Q: The target is a DUF3850 domain-containing protein from Rosenbergiella, possibly a single domain of it.

Target sequence: MAVIHELKINPEYFVEVKDGRKKAELRKADREFLRGDYLLLREWNGYRFDRQLPVKVTHILPVRDFIPGGDDWVIMSFRMVTLDDISEIISAKVNDAGESL

Starting nanobody, numbered sequentially along the chain: QVKLEESGGGLVQAGGSLRLSCAASERFDFLYAMAWFRQAPGAEREFVAVISWSGGSTYYADSVKGRFTISRDNAKVTVYLQMNNLKREDTAVYFCAVENLFSTRLNRDKPDYWGQGTQVTVSS

Predicted complex (target, then binder):
């Protein structure tokens, strides 16, 4: 099943993703990110979380292949979540062990 | 705190129909889904149906496909379960629930919102 990753994002960048202009994130790979995973981008204003926006990872580019010192970094390309993606998530939750956990 | 209130349960003859309602005390955004679960005596709670808050996605347990229909009314924050061609096996307490679709696995203990349940009894 695809994994959902919560990531903090600055409000300036959140707006760019929401408006469809920003379609990639540069992140330290402190966990395994895979194509087909979801990112829940949580807008963080310095005090509290505000809006959230789900996106689906479509491509992973390891930075180390291109830039010295990039060993722990990846560029994740993503797209907006669709109704088909929501259906897939619901289906996966329904199929887990008879509980919605 | 969100409250969920189920209604519409009762006694019905096999082959009959019932319509369950679940009213939420507040609105949810598209990140959430509303679902129905049921629990027969001596059994574990089982999934019945789910609808995304956007209304575009519905899913049903195999045992109820073609007989049950989940729907919602955004104006009243209400979800319905239309149950047709009821069978004795459908006898259970039916629970309404609300789930965040994008909660992480680490946050699976985040409170799901559950109603207290409504009894459906199907007689011969």

A: All structures and binding outcomes here come from computation, and none is a measurement.

Q: What happens with Ser52 to Leu and Ser57 to Val in the nanobody's CDR2, plus Phe102 to Val and Thr104 to Ser in CDR3?

A: The variant ranks lower, so the starting design remains the incumbent. Originally, Ser57 hydrogen-bonds to target Ser87, and Phe102 rests among target Ile4, Leu40, Pro54, Val81, Ile86 and Ile89. Valine may be too small for that hydrophobic site, but the variant cannot be placed reliably and no substitution is isolated.

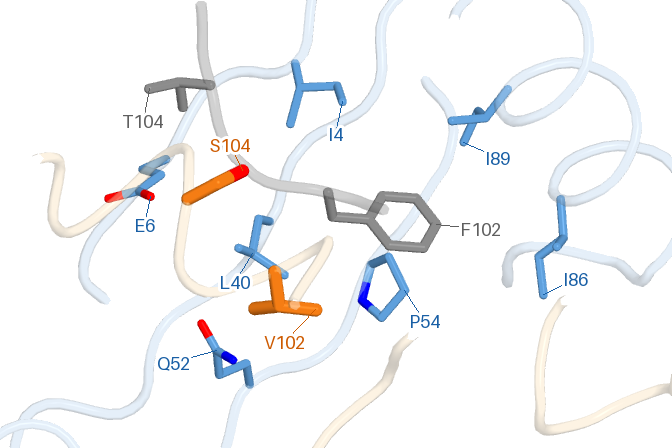
Phe102 to Val and Thr104 to Ser on the earlier pose near target Ile4, Glu6 and Leu40, with old side chains gray, new ones orange and target residues blue. In every panel, a dashed line is a polar contact in that particular model; the text follows the consensus of the predictions, so the two can differ.

Q: And Leu106 to Ser, in CDR3?

A: The modelled interface improves, and this becomes the incumbent. Neither side chain touches the target consistently, and Phe102 loses target Leu40, so the contacts do not explain the gain.

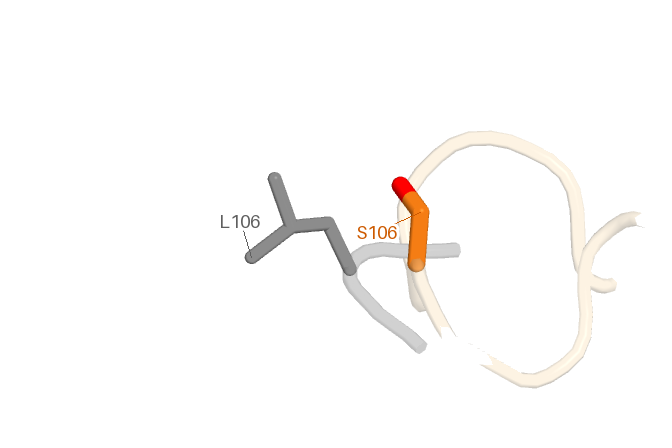
Leu106 to Ser, with no target residue near enough to draw.

Q: What about Phe30 to Ile and Leu31 to Met in CDR1, with Asn107 to Arg in CDR3?

A: The ranking is about level, and the incumbent stays. In a shifted pose, residue 30 trades target Pro54 for Ile86, while residue 31 keeps target Gln52 and Pro54 and adds Leu40. Arg107 finds no steady partner. The binder's Val50 loses target Ile90, so gains and losses may cancel.

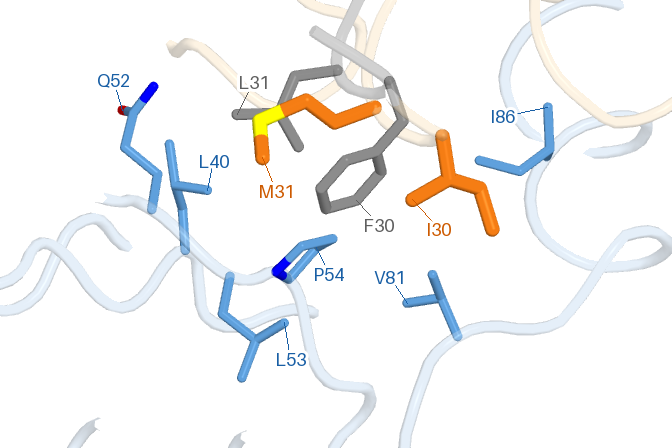
Phe30 to Ile and Leu31 to Met near target Leu40, Gln52, Pro54 and Ile86.

Q: How does Gly55 to Leu, in CDR2, fare?

A: It ranks far lower and is dropped. The glycine just grazes target Leu83, and with leucine no reliable pose emerges. The loop may lack room for a bulky side chain, or need a backbone shape that glycine permits.

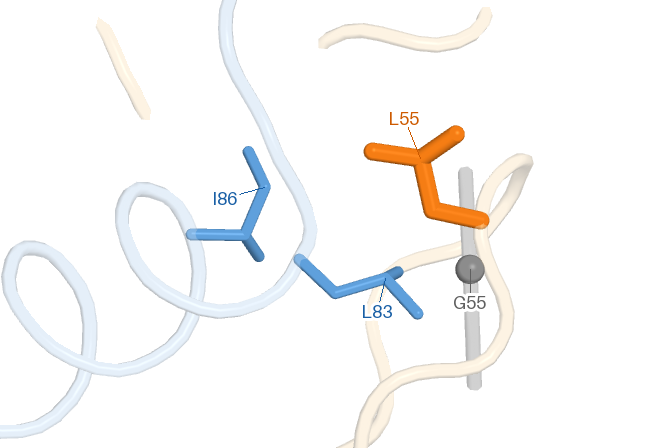
Gly55 to Leu beside target Leu83 and Ile86.

Q: Suppose Phe30 to Ile comes with Ser54 to Glu in CDR2, and Thr104 to Ser and Asp109 to Ile in CDR3?

A: This is expected to be a stronger binder, and all four are carried forward. The pose shifts, and Ile30 reaches target Ile86 as well as Pro54. Where Asp109 had no steady partner, isoleucine lies against target Lys93 and Val94. That lysine also gains a salt bridge from the binder's Glu99 and a backbone hydrogen bond with Ser106, while residues 54 and 104 stay marginal. Engaging both the lysine's hydrocarbon stem and its charged tip plausibly helps, though no single substitution can be credited.

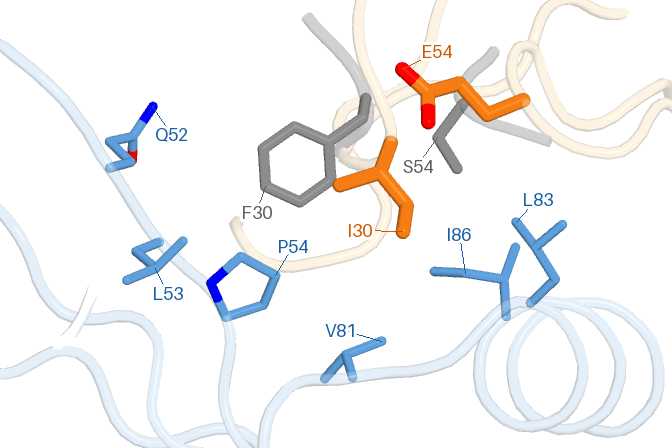
Phe30 to Ile and Ser54 to Glu near target Pro54, Leu83 and Ile86.

Q: What of Val50 to Trp, Ser52 to Phe and Tyr59 to Thr in CDR2, with Phe102 to Met?

A: The modelled interface deteriorates sharply, leaving no trustworthy pose, and the incumbent stands. Two small residues near target Ile90 become bulky, which could crowd its helix. Gone too are Tyr59's ring against target Ile90 and Ser91, and Phe102's ring in the hydrophobic site. Any of these could be responsible.

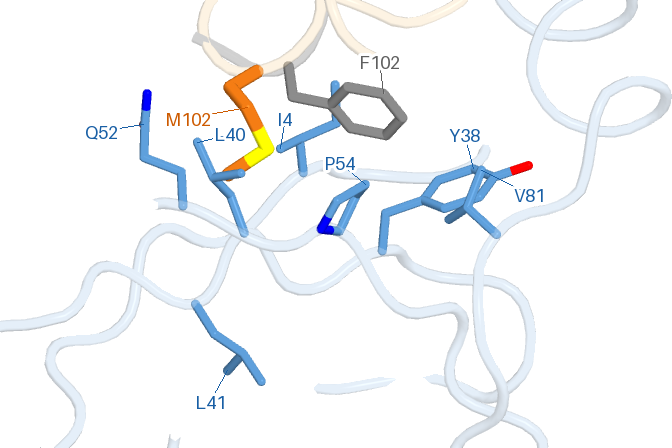
Phe102 to Met on the earlier pose, among target Ile4, Tyr38, Leu40, Pro54 and Val81.

Q: And Ser106 to Met, Ile109 to Gly and Lys110 to Glu, all in CDR3?

A: A weaker binder is expected, so none is kept. Residue 106 loses its backbone hydrogen bond with target Lys93, and glycine cannot replace Ile109's contact with target Lys93 and Val94. Residue 110 has no steady partner either way. Tyr59 also slips from target Ile90 and Ser91 toward Val94 and Asn95, suggesting a looser hold on the helix.

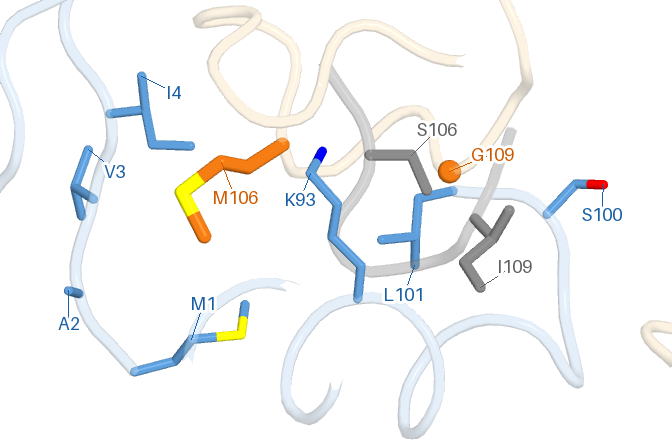
Ser106 to Met and Ile109 to Gly near target Met1, Ile4 and Lys93.

Q: What does Ile109 to Arg do alone?

A: It ranks lower, and isoleucine stays. Nonpolar contact with target Lys93 and Val94 gives way to a positive charge near the positive lysine, and Ser106's backbone hydrogen bond disappears. Repulsion and lost packing are the likely causes.

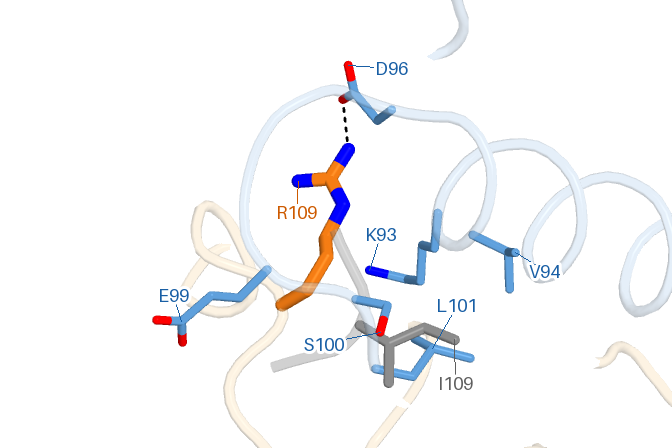
Ile109 to Arg near target Lys93, Val94 and Asp96.

Q: And Tyr59 to His?

A: The ranking hardly moves, and the incumbent keeps tyrosine. Histidine gives up the hydrogen bond to target Ser87's backbone and the contacts with Ile90 and Ser91, leaning on Val94 instead. The binder's Ser57 settles against target Ser87. Tyrosine's hydrogen bond therefore seems dispensable.

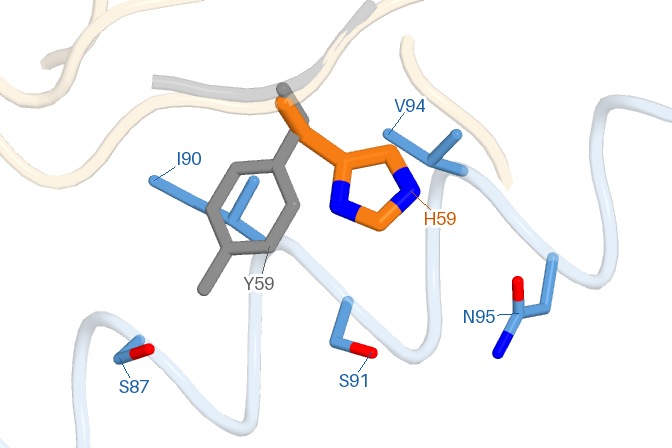
Tyr59 to His beside target Ser87, Ile90, Ser91 and Val94.

Q: What follows from Leu31 to Met and Asn107 to Arg, together with Ser103 to Thr in CDR3?

A: The variant ranks higher and takes over as incumbent. Met31 keeps target Gln52 and Pro54, and Thr103 only brushes the target. Asn107 lay against target Met1 and Asp96, whereas the longer, positive arginine forms salt bridges with target Asp96 and Glu99. That pairing may help, though it is not isolated. Arg107 had no partner in its earlier variant, so its value probably depends on the surrounding design.

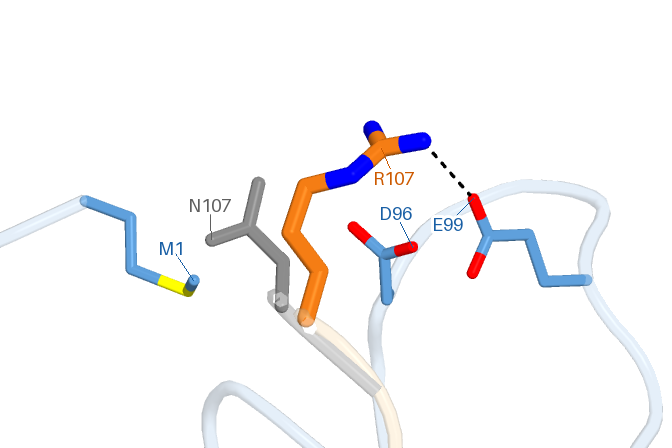
Asn107 to Arg near target Met1, Asp96 and Glu99.

Q: How about Met31 to Leu, Ser52 to Gly, Gly55 to Ser and Ile109 to Phe?

A: It is expected to be a much weaker binder and is set aside. Yet Leu31 adds target Leu40, Ser55 meets Leu83 and Ile86, and Phe109 covers Lys93 and Val94. Gly52 remains peripheral, and Ile30 loses target Val81. These contacts do not account for so large a drop, although replacing Gly55 is again a suspect.

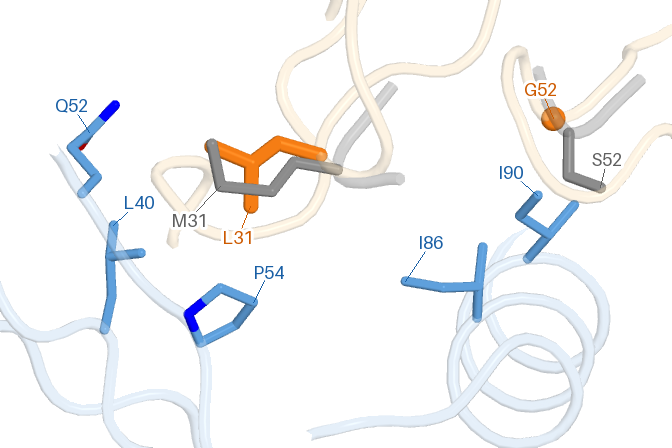
Met31 to Leu and Ser52 to Gly near target Leu40, Gln52, Pro54 and Ile90.

Q: And Tyr59 to Phe, with Leu101 to Tyr and Ile109 to Arg in CDR3?

A: This one ranks far lower, without a dependable pose, and the incumbent holds. The binder's Leu101 fits against target Ile90 and Lys93, where a larger, polar-tipped ring may not suit. Arg109 is already unfavorable alone, so the result says little about Phe59.

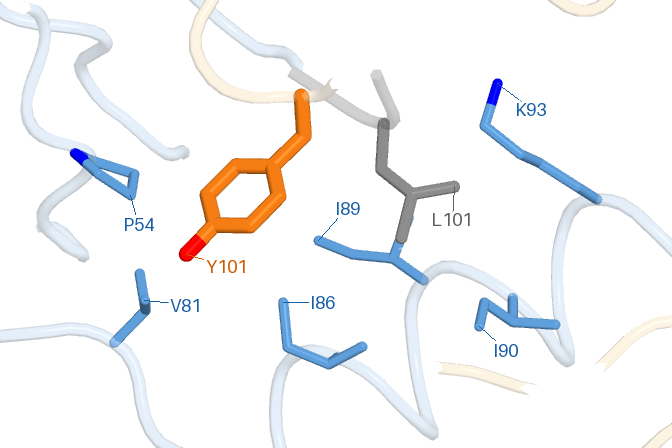
Leu101 to Tyr on the earlier pose, near target Ile86, Ile89, Ile90 and Lys93.

Q: What if Tyr59 to Phe comes with Ser52 to Gly and Glu54 to Leu?

A: The modelled interface improves, making this the incumbent. Phe59 lacks the hydroxyl that bonded to target Ser87's backbone, but its ring lies along Ser87, Ile90, Ser91 and Val94. Gly52 and Leu54 make only glancing contact. The binder's Ala33 and Val50 now meet target Ile90, and Ile30 adds Thr82. Closer nonpolar packing may outweigh the lost hydrogen bonding, though the credit belongs to the set.

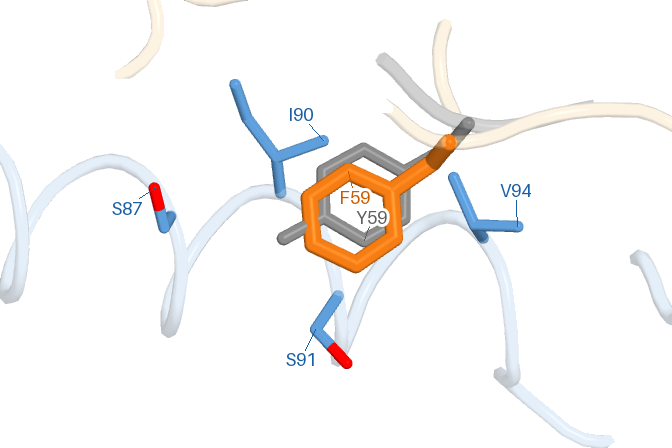
Tyr59 to Phe along target Ser87, Ile90, Ser91 and Val94.

Q: How does Val50 to Arg turn out?

A: A weaker binder is expected, and valine is retained. Arginine still touches target Ile90 and adds a hydrogen bond to Asn95, but the pose shifts. Ala33 and Phe59 both lose target Ile90, and Phe59 loses Ser87 too. The long, charged side chain apparently disturbs more packing than its new bond repays.

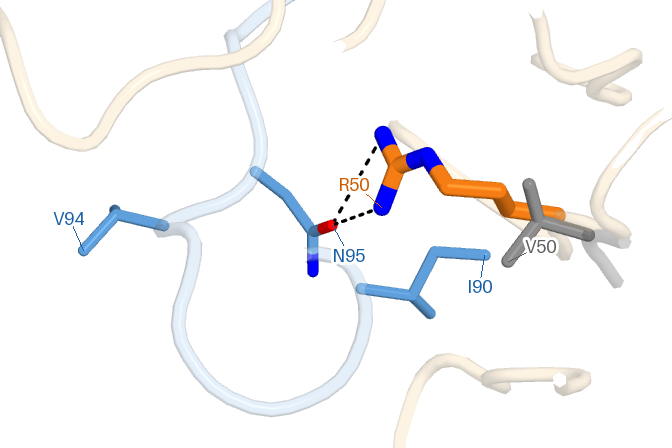
Val50 to Arg near target Ile90, Val94 and Asn95.

Q: And Ile51 to Trp, in CDR2?

A: The ranking is essentially unchanged, so the incumbent stays. Both residues merely skim target Ile90, suggesting that the extra bulk points away from the interface.

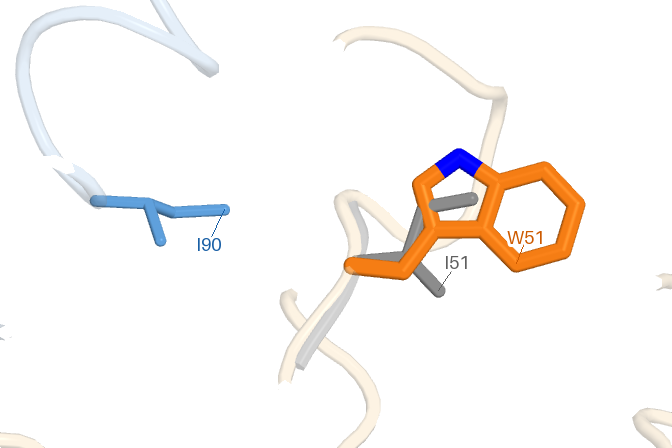
Ile51 to Trp near target Ile90.

Q: What about Ala33 to Pro in CDR1, Leu54 to Phe in CDR2, and Glu99 to Arg and Arg108 to Gly in CDR3?

A: The modelled interface deteriorates greatly, and the variant is discarded. It has no credible pose, so any cause is conjecture. Reversing the charge of the binder's Glu99 removes its salt bridge with target Lys93, and proline could distort the backbone where Ala33 meets target Ile90. Leu54 and Arg108 had only light contact.

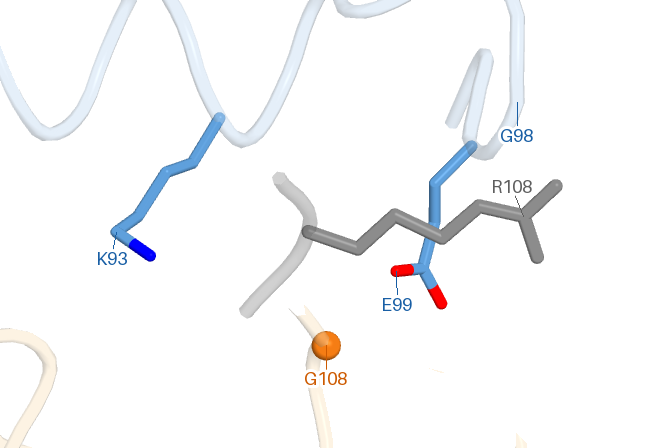
Arg108 to Gly on the earlier pose, near target Lys93, Gly98 and Glu99.

Q: And Phe102 to Leu alone?

A: It ranks far lower, and phenylalanine stays. The ring spans target Ile4, Tyr38, Leu40, Pro54, Val81, Ile86 and Ile89, while leucine reaches only Leu40. Ile30 also loses target Val81 and Thr82. Being hydrophobic is apparently not enough, and the site seems to need a broad, flat side chain.

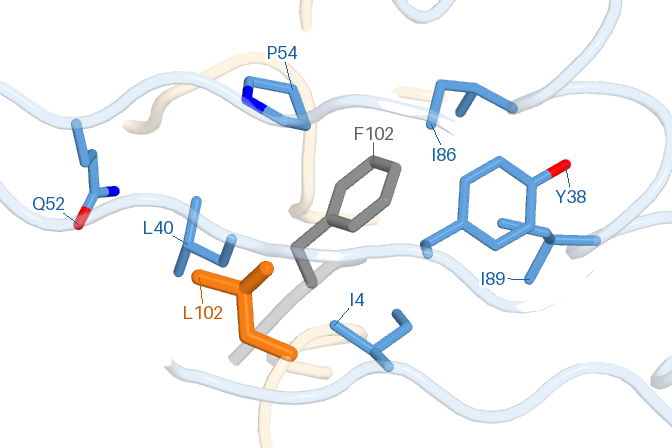
Phe102 to Leu among target Ile4, Tyr38, Leu40, Pro54, Ile86 and Ile89.

Q: Which design is best overall?

A: The incumbent that gained Gly52, Leu54 and Phe59. It also carries Ile30, Met31, Thr103, Ser104, Ser106, Arg107 and Ile109 from earlier variants. It ranks far higher than the start, and its interface is predicted with confidence.

Final sequence: QVKLEESGGGLVQAGGSLRLSCAASERFDIMYAMAWFRQAPGAEREFVAVIGWLGGSTFYADSVKGRFTISRDNAKVTVYLQMNNLKREDTAVYFCAVENLFTSRSRRIKPDYWGQGTQVTVSS

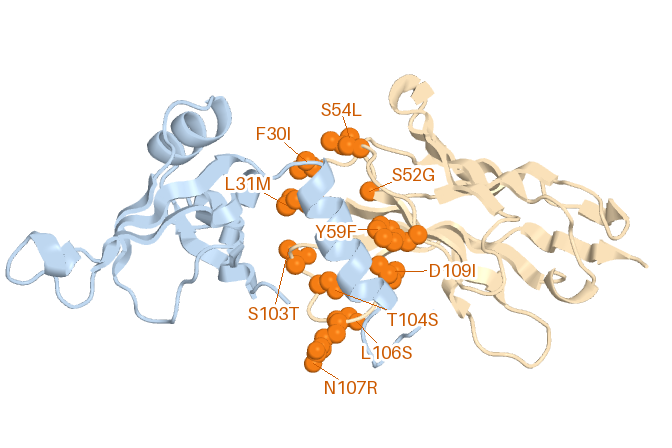
The final complex, with the target pale blue, the binder pale orange and side chains that differ from the start as orange spheres.

Q: What does this target want from a binder?

A: The predictions favor phenylalanine at binder position 102, filling the hydrophobic site between the target's strands and helix. Beside it, nonpolar Ile30 covers target Val81 through Leu83 and Ile86, and Met31 covers Gln52 and Pro54. Around target Ile90, they favor small or aliphatic side chains, as in Ala33, Val50 and Leu101, with a ring at 59 that need not hydrogen-bond. The binder's Ser57 makes a backbone hydrogen bond with target Ser87, and framework Phe47 meets Val94.

At target Lys93, the favored arrangement is an acidic residue at binder position 99, a nonpolar one at 109 and a backbone hydrogen bond from Ser106, while Arg107 pairs with target Asp96. The predictions argue against shrinking Phe102, putting bulk at Gly55, and placing arginine at 109 beside the target's lysine or at 50 amid the packing around Ile90.